The starting design was an antibody Fv modelled against a HicB-like antitoxin domain-containing protein from Thermus, with its loops spanning a strand-and-loop surface and a helix of the target.

Target sequence: MPRYTAVLYEDPESPGQWIAEFPALPQAHSFGRTPEEALAHAKEALELVLAFLKAEGKPFPPDVRVAEVGVDAA

Starting design: VH: QVQLVESGGGVVQPGRSLRLSCAASGFTLKYYSMHWVRQAPGKGLEWVAVIEGLLGTISYIESVKGRFTISRDNSKNTLYLQMNSLRVEDTAVYYCALDQDEHIPTMDNWGQGTLVTVSS VL: DVVMTQSPLSLAVTLGQPASISCRSTQSLVLTEDITLLNWFQQRPGQSPRRLIYKKNERSSGVPDRFSGSESGTDFTLKISRVEAEDVGLYYCMQGLKEPYTFGQGTKVEIK

In silico complex, binder last:
């Protein structure tokens, strides 16, 4: 059962719209009025993208690794 | 209410260029896949190109590769088709179409079309 | 490329009678067990295309329930249970599974 890391952020060009996307499968993005709605829509998109990969005989990519980096900014 | 309005068609000579526009309203264009589909006079429908959703992945039918460029300007909510090196065979009504209900190519909304005539 | 073949290419129907349009794909259009990527479009005279059916059998909003889609393998059927005068026009199937997306040749429906 594949799992993929999602990234959620508010669209800076459209206040009140949230974008959810998957760095390992960037075509599986979606949006919504809340982070939760955007993620639910993105899950549906992810399922479709994986289905297209399977239909094309292509492997599922590995997920990305997440790290946090602290900096001392002015 | 979704609306798509194509413009920029006209009569041109072979080898010349035209740019088609598709003005979108009622939705934010950058989130959705948009297509160009054409129909030669008295003929059937032919898919031409797509620009896919937020990522903006682009694909074309083989006969227009290298001559046509699909693009969009998200600040104007407008889709474009730049058509270079036009041939008589490109004569058609050009429609833009939207994939809104699903993240799959269902083309649930269409514009009214704009006529491109390529002749000497 | 996936080839979509429609039959008949022309169909003359008496008002109130049923009509059937067939579309055959050269390969499976199944994406998932619940999703088959076949669409049907109507183009009335002088108008742009309008989506009638998507995912083989889902009616678009505002499409009368006299229109329905069905399938057997790679053979697809658009049915009009009782043809009305407003149903005159061209009908196209389209596959959305593999680029380039392809349409059938079209079927002209007329009232006789």
């Amino acid at each position: 059962m594949p799992r993929y890391t999602a990234v959620l952020y508010e669209d800076p060009e459209s206040p009140g719209q949230w974008i959810a996307e998957f760095p390992a499968l960037p075509q599986a993005h979606s949006f919504g009025r809340t982070p939760e709605e955007a993620l639910a829509h993105a899950k549906e998109a992810l399922e479709l993208v994986l289905a297209f990969l399977k239909a094309e005989g292509k492997p599922f990519p590995p997920d990305v690794r997440v790290a946090e980096v602290g900096v001392d900014a002015a | 209410q979704v609306q798509l309005v194509e413009s920029g068609g006209g009569v041109v000579q072979p080898g010349r260029s035209l740019r088609l526009s598709c003005a979108a309203s009622g939705f934010t264009l950058k989130y959705y896949s948009m297509h160009w589909v054409r129909q030669a006079p008295g003929k059937g429908l032919e898919w031409v190109a797509v620009i896919e959703g937020l990522l903006g992945t682009i694909s074309y039918i083989e006969s227009v590769k290298g001559r046509f460029t699909i693009s969009r300007d998200n600040s104007k909510n407008t889709l474009y088709l730049q058509m270079n090196s036009l041939r008589v065979e490109d004569t058609a009504v050009y429609y833009c179409a939207l994939d809104q209900d699903e993240h799959i190519p269902t083309m649930d909304n269409w514009g009214q079309g704009t006529l491109v005539t390529v002749s000497s | 490329d996936v080839v979509m073949t429609q039959s008949p290419l022309s169909l003359a129907v008496t008002l109130g009678q049923p009509a059937s349009i067939s579309c055959r794909s050269t390969q499976s259009l199944v994406l998932t067990e619940d999703i088959t990527l076949l669409n049907w479009f109507q183009q009335r005279p002088g108008q742009s295309p309008r989506r009638l059916i998507y995912k083989k059998n889902e009616r678009s909003s505002g499409v009368p329930d006299r229109f329905s889609g069905s399938e057997s393998g790679t053979d697809f059927t658009l049915k009009i249970s009782r043809v009305e005068a407003e149903d005159v026009g061209l009908y196209y199937c389209m596959q959305g599974l593999k680029e380039p997306y392809t349409f059938g040749q079209g079927t002209k429906v007329e009232i006789k």

Numbering runs sequentially along each chain. Binder residues carry the prefix VH or VL, and all others belong to the target. The structures and outcomes described here are computer predictions, not measurements, and real binding may differ.

In CDR-H1, VH K30 formed salt bridges with D11 and E13, VH Y31 hydrogen-bonded to D11 and lay against I19 and F31, and VH Y32 also met F31. In CDR-H2, VH L54 rested on I19 and H29, and VH L55 on P26 and Q27. Along the helix, VH H103 touched A45 and VH I104 touched L48, while F52 was surrounded by VH I104, VL L31, VL L37 and VL L97. Each variant was built on, and compared with, the incumbent, the best design up to that point.

Variant 1, VL L97F in CDR-L3, was predicted to boost binding and became the incumbent. The leucine had rested against F52, whereas the phenylalanine reached A55, about a turn further along the helix. VH L55 also gained H29, and VH I104 lost L48. A larger nonpolar side chain probably covered this end of the helix better.

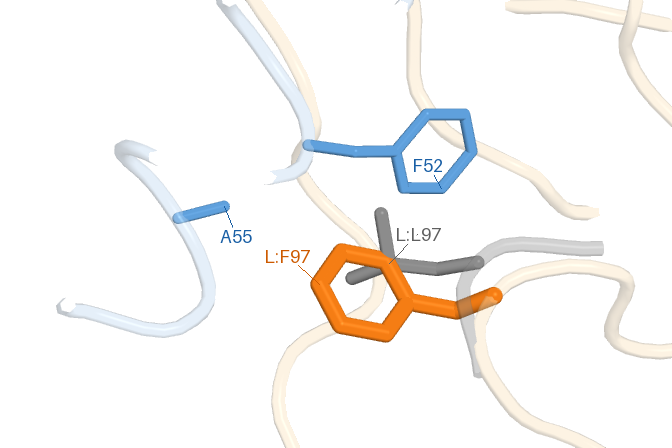
VL L97F beside F52 and A55, with the old side chain in gray, the new one in orange and target residues in blue. These views use one predicted model apiece and draw its polar contacts as dashes; a bond that most other predictions lack is treated as absent in the text.

Variant 2 combined VH L54Y with VH E102T and was superior by the score, so both changes were carried forward. The tyrosine kept the I19 contact and the backbone hydrogen bond to H29, extended to Y9 and D11, and hydrogen-bonded to D11. A ring tipped with a hydroxyl plausibly suits this partly nonpolar, partly acidic patch. In CDR-H3, VH T102 grazed L48, where the glutamate had made no lasting contact. The share owed to each change was not resolved.

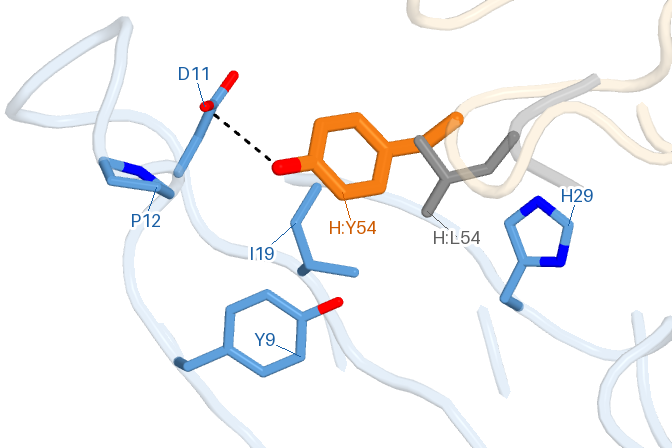
VH L54Y with Y9, D11, P12, I19 and H29.

Variant 3, VH T106N, left the score about level, and the incumbent stood. Neither threonine nor asparagine at this CDR-H3 position engaged the target consistently. Nearby, VH I104 shifted from F52 to L48 and VH H103 stopped resting against H29, at no evident net cost.

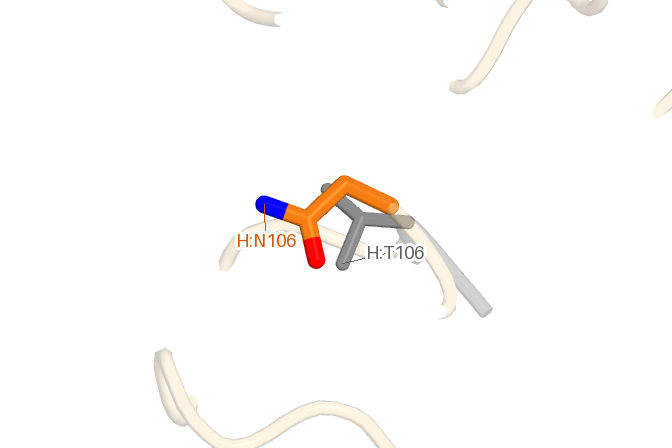
VH T106N, with no target residue near enough to be drawn.

With VL L31F and VL F97L in variant 4, the modelled interface deteriorated sharply. In CDR-L1, the new ring at VL 31 kept F52 but exchanged A51 for L48. The leucine at VL 97 touched only F52, whereas the incumbent's phenylalanine by then spanned F52, A55 and E56. VH H103 also lost H29, and VH I104 lost F52. The fit around the helix appeared disturbed, though either change could have been responsible.

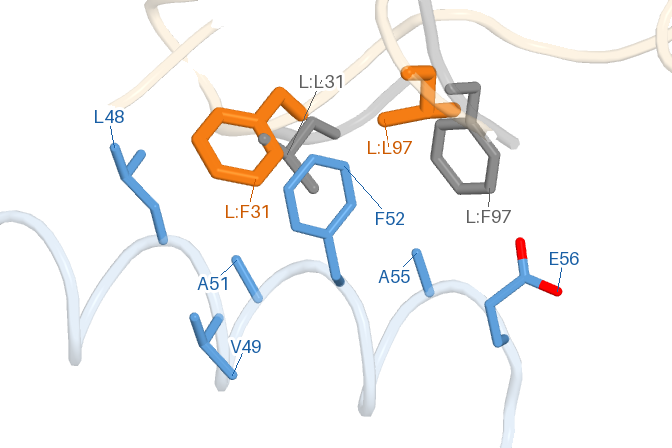
VL L31F and VL F97L along L48, V49, A51, F52, A55 and E56.

Variant 5 carried VH K30S alone and was predicted to diminish binding greatly. The lysine had paired with D11 and E13 and hydrogen-bonded to S14, while the short, uncharged serine held none of them. VH Y54 also let go of D11, and its new contacts with Y9 and H29 did not compensate. This suggested that a long, positively charged side chain anchored the target's acidic loop.

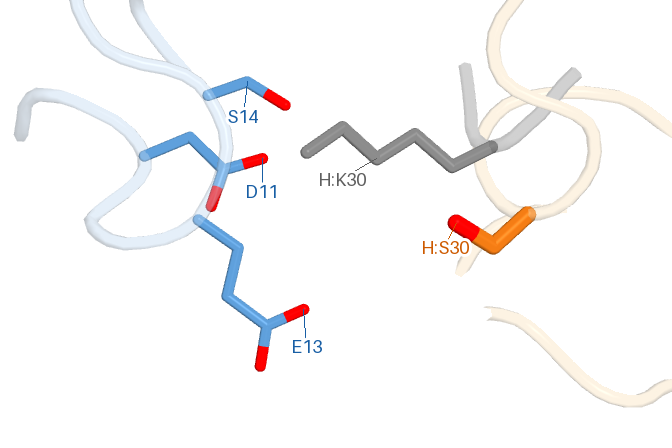
VH K30S facing D11, E13 and S14.

In variant 6, which brought together VH D101E, VH H103I and VH M107F in CDR-H3, the modelled interface improved, and all three changes entered the incumbent. The histidine had hydrogen-bonded to the backbone of Q27 and H29 and touched H29 and A45. Isoleucine gave up those bonds and settled against A45, L48, V49 and F52, a nonpolar helix face well suited to a branched hydrocarbon. VH T102 also gained A45. VH 101 and VH 107 had no persistent target contact before or after, making the isoleucine the likeliest contributor, although it was not tested alone.

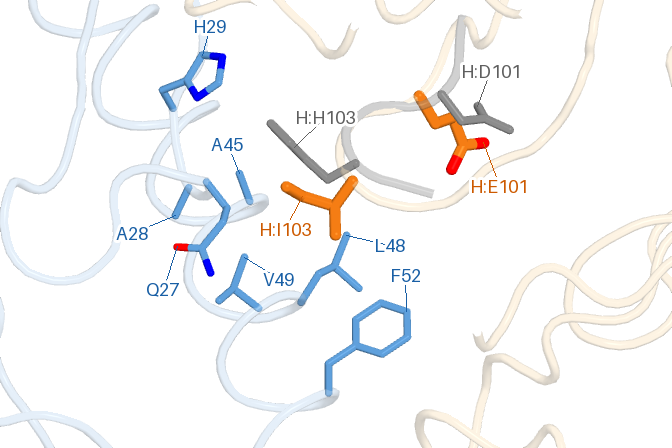
VH H103I and VH D101E, shown with Q27, A28, H29, A45, L48, V49 and F52.

Variant 7, comprising VH Y54T, VH I103V and VL F97L, was far inferior by the score. Threonine at VH 54 kept the backbone bond to H29 but lost Y9, D11 and I19, and leucine at VL 97 again lost A55 and E56. Valine at VH 103 reached the same helix residues as isoleucine. All three side chains were smaller, and the lost contacts pointed more toward VH 54 and VL 97, without separating them.

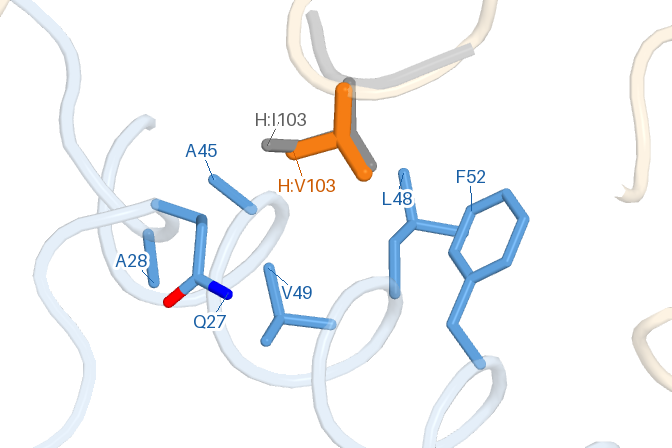
VH I103V among Q27, A28, A45, L48, V49 and F52.

Pairing VH Y32R with VL L31F in variant 8 was predicted to weaken binding severely. In the incumbent, VH Y32 lay against the target's F31, and VL L31 against A51 and F52. The variant could not be placed reliably on the target, so its contacts offered no explanation. A charge beside an aromatic surface and extra bulk beside the helix were both possible liabilities.

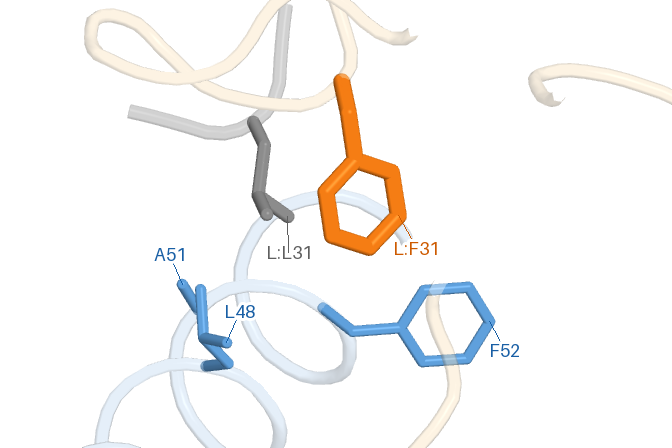
VL L31F near L48, A51 and F52.

Variant 9, VL F97M, made no appreciable difference to predicted binding and was not adopted. Methionine retained F52 but not A55 or E56, so those contacts, and the aromatic ring itself, seemed dispensable. Leucine had also touched only F52 yet had ranked below phenylalanine. The contacts did not explain this difference, though methionine's greater length and flexibility may have helped it fit.

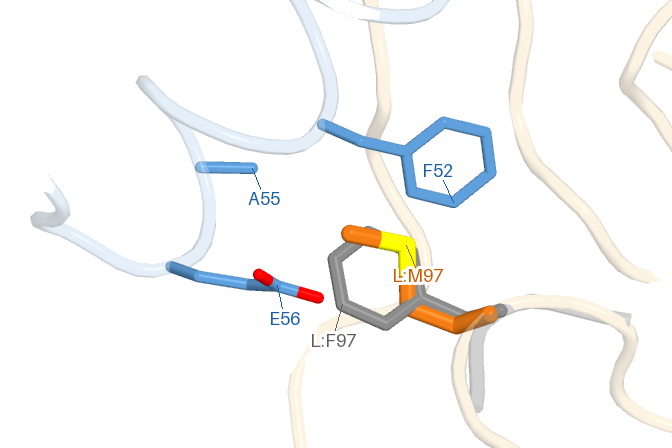
VL F97M beside F52, A55 and E56.

When VL L31F was made on its own in variant 10, the modelled interface deteriorated markedly. The ring again traded A51 for L48 while keeping F52. Around it, VH I104 moved from F52 to L48, VH T102 lost A45 and VL F97 lost A55. Phenylalanine was probably too bulky for this site and unsettled its neighbours. This change might have been enough to account for variants 4 and 8, which left the cost of their other changes uncertain.

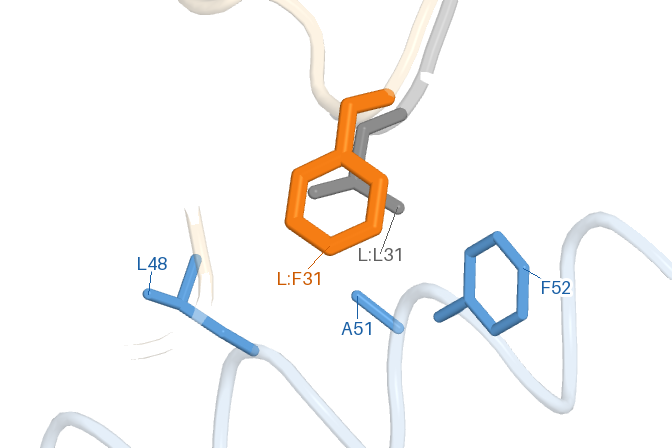
VL L31F with L48, A51 and F52.

Variant 11 introduced VH K30E and VH Y54L and scored far below the incumbent. Glutamate replaced the lysine's salt bridges with a negative charge close to D11, where repulsion would be expected. Leucine at VH 54 rested on I19 and H29 but no longer reached Y9 or D11. Both changes thus withdrew partners from D11, in keeping with the apparent importance of that loop, though their effects could not be separated.

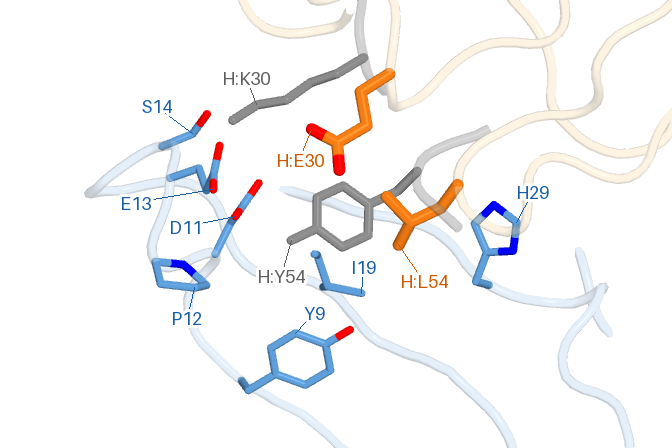
VH Y54L and VH K30E with Y9, D11, P12, E13, S14, I19 and H29.

A large drop in predicted binding followed VL L31N, the sole change in variant 12. Asparagine touched A51 and F52 just as leucine had. VH I104 lost F52, but that had also happened without penalty in variant 3, so the contacts alone did not account for the drop. A polar amide pressed against a nonpolar surface may have shed water without gaining hydrogen bonds in return. Together with variant 10, this implied that both size and polarity mattered at VL 31.

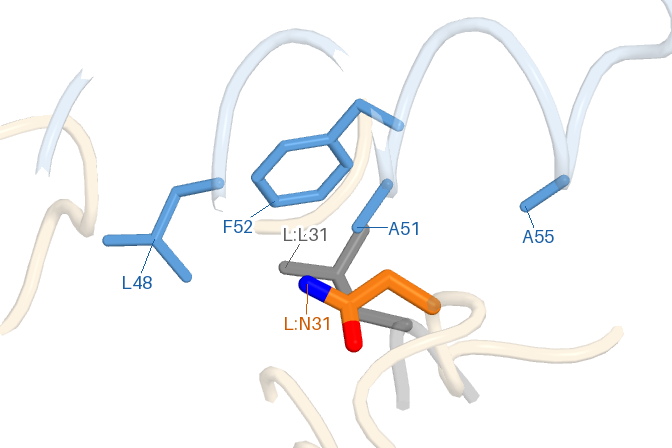
VL L31N against L48, A51, F52 and A55.

Variant 13, with VH K30Q, VH Y32A and VH L55F, was much inferior by the score. Glutamine hydrogen-bonded to D11 but lacked the salt bridges and the link to S14. Alanine at VH 32 was too short to reach the target's F31. Phenylalanine at VH 55 stayed on H29, swapped P26 for E21 and lost a backbone hydrogen bond to H29. The missing charge at VH 30 was a reasonable suspect given variant 5, but the other changes may have contributed.

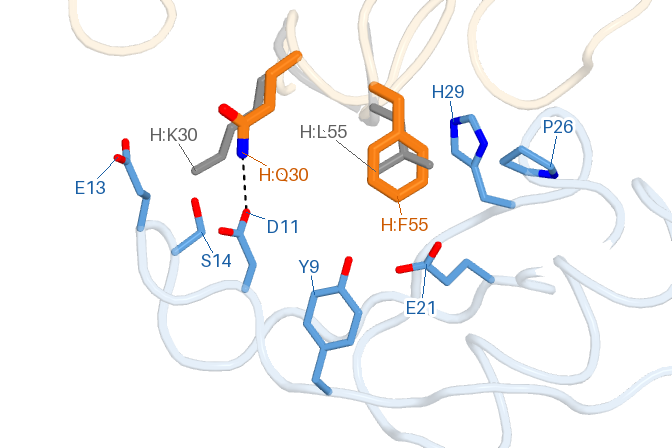
VH L55F and VH K30Q with Y9, D11, E13, S14, E21, P26 and H29.

The CDR-H2 changes VH Y54R and VH T57L in variant 14 were predicted to diminish binding, though not drastically. Arginine kept I19, hydrogen-bonded to Y9 and formed a salt bridge with E21, but lost D11. The backbone bonds from VH 54 and VH 55 to H29 also disappeared. VH 57 stayed clear of the target with either side chain. The new salt bridge apparently did not repay these losses, although an indirect effect of VH T57L could not be excluded.

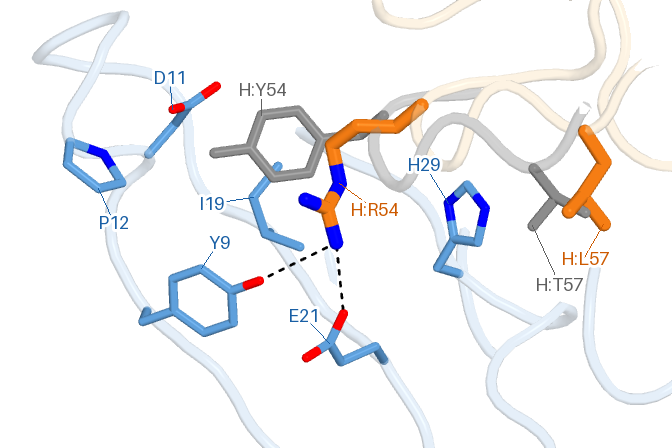
VH Y54R and VH T57L, shown with Y9, D11, P12, I19, E21 and H29.

For variant 15, VH L55M, the modelled interface neither improved nor deteriorated noticeably, and leucine was retained. Methionine exchanged P26 for E21 while preserving both the side-chain contact and the backbone hydrogen bond with H29. The hold on H29 therefore seemed to matter more than which neighbour the side chain touched.

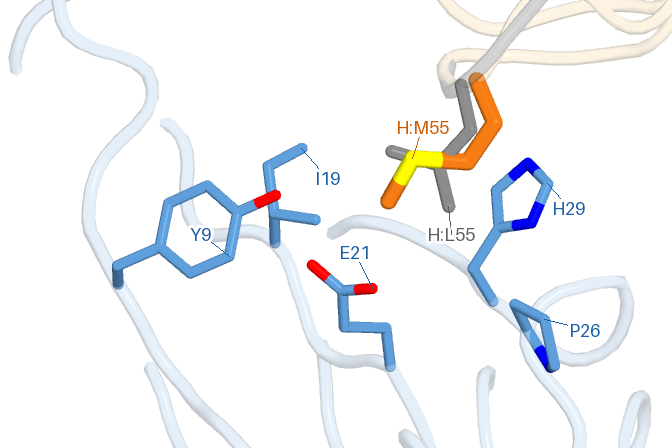
VH L55M among Y9, I19, E21, P26 and H29.

Variant 16 joined VH G53Y to VL L31N and was predicted to diminish binding substantially. The glycine in CDR-H2 had only brushed H29, and VL L31 had lain against A51 and F52. No dependable bound arrangement emerged for the variant. A tyrosine might have crowded the loop near H29, but VL L31N was already costly alone, so the effect of VH G53Y remained unknown.

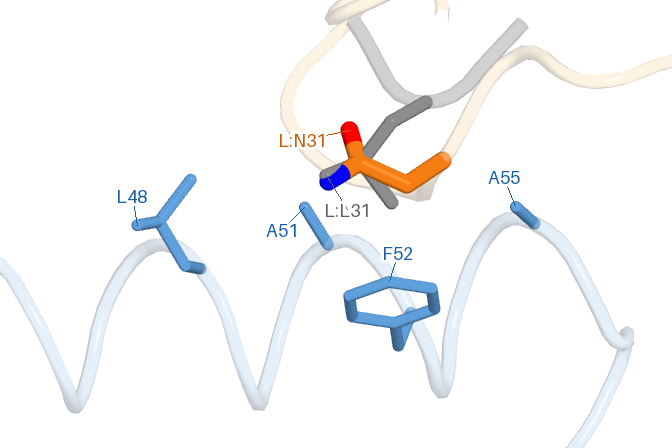
VL L31N near L48, A51, F52 and A55, with the variant laid onto the earlier design's pose.

The best design overall was variant 6, which carried VH L54Y, VH D101E, VH E102T, VH H103I, VH M107F and VL L97F. It was far superior to the starting design by the score, and its interface was predicted with confidence.

Final design: VH: QVQLVESGGGVVQPGRSLRLSCAASGFTLKYYSMHWVRQAPGKGLEWVAVIEGYLGTISYIESVKGRFTISRDNSKNTLYLQMNSLRVEDTAVYYCALDQETIIPTFDNWGQGTLVTVSS VL: DVVMTQSPLSLAVTLGQPASISCRSTQSLVLTEDITLLNWFQQRPGQSPRRLIYKKNERSSGVPDRFSGSESGTDFTLKISRVEAEDVGLYYCMQGFKEPYTFGQGTKVEIK

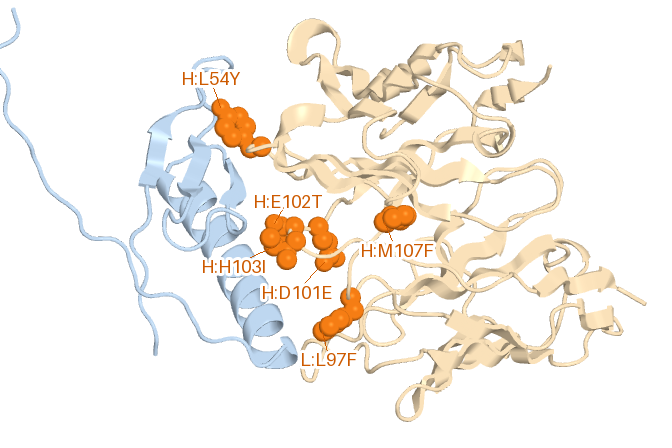
The whole final complex, with the target in pale blue, the binder in pale orange and side chains that differ from the start as orange spheres.

On the target's acidic loop and adjoining strands, the predictions favored lysine at VH 30 to pair with D11 and E13. They also favored designs with tyrosine at VH 54 spanning Y9, D11 and I19, although that residue was never changed alone. VH Y31 and VH Y32 covered the target's F31, and either leucine or methionine served at VH 55, where the backbone bonded to H29.

On the helix, the predictions favored nonpolar side chains of well-matched size around F52: leucine at VL 31, phenylalanine or methionine at VL 97 and, less certainly, isoleucine at VH 103, alongside VH I104 and VL L37. The clearest things to avoid were removing the positive charge at VH 30 and placing a bulky ring or a polar amide at VL 31.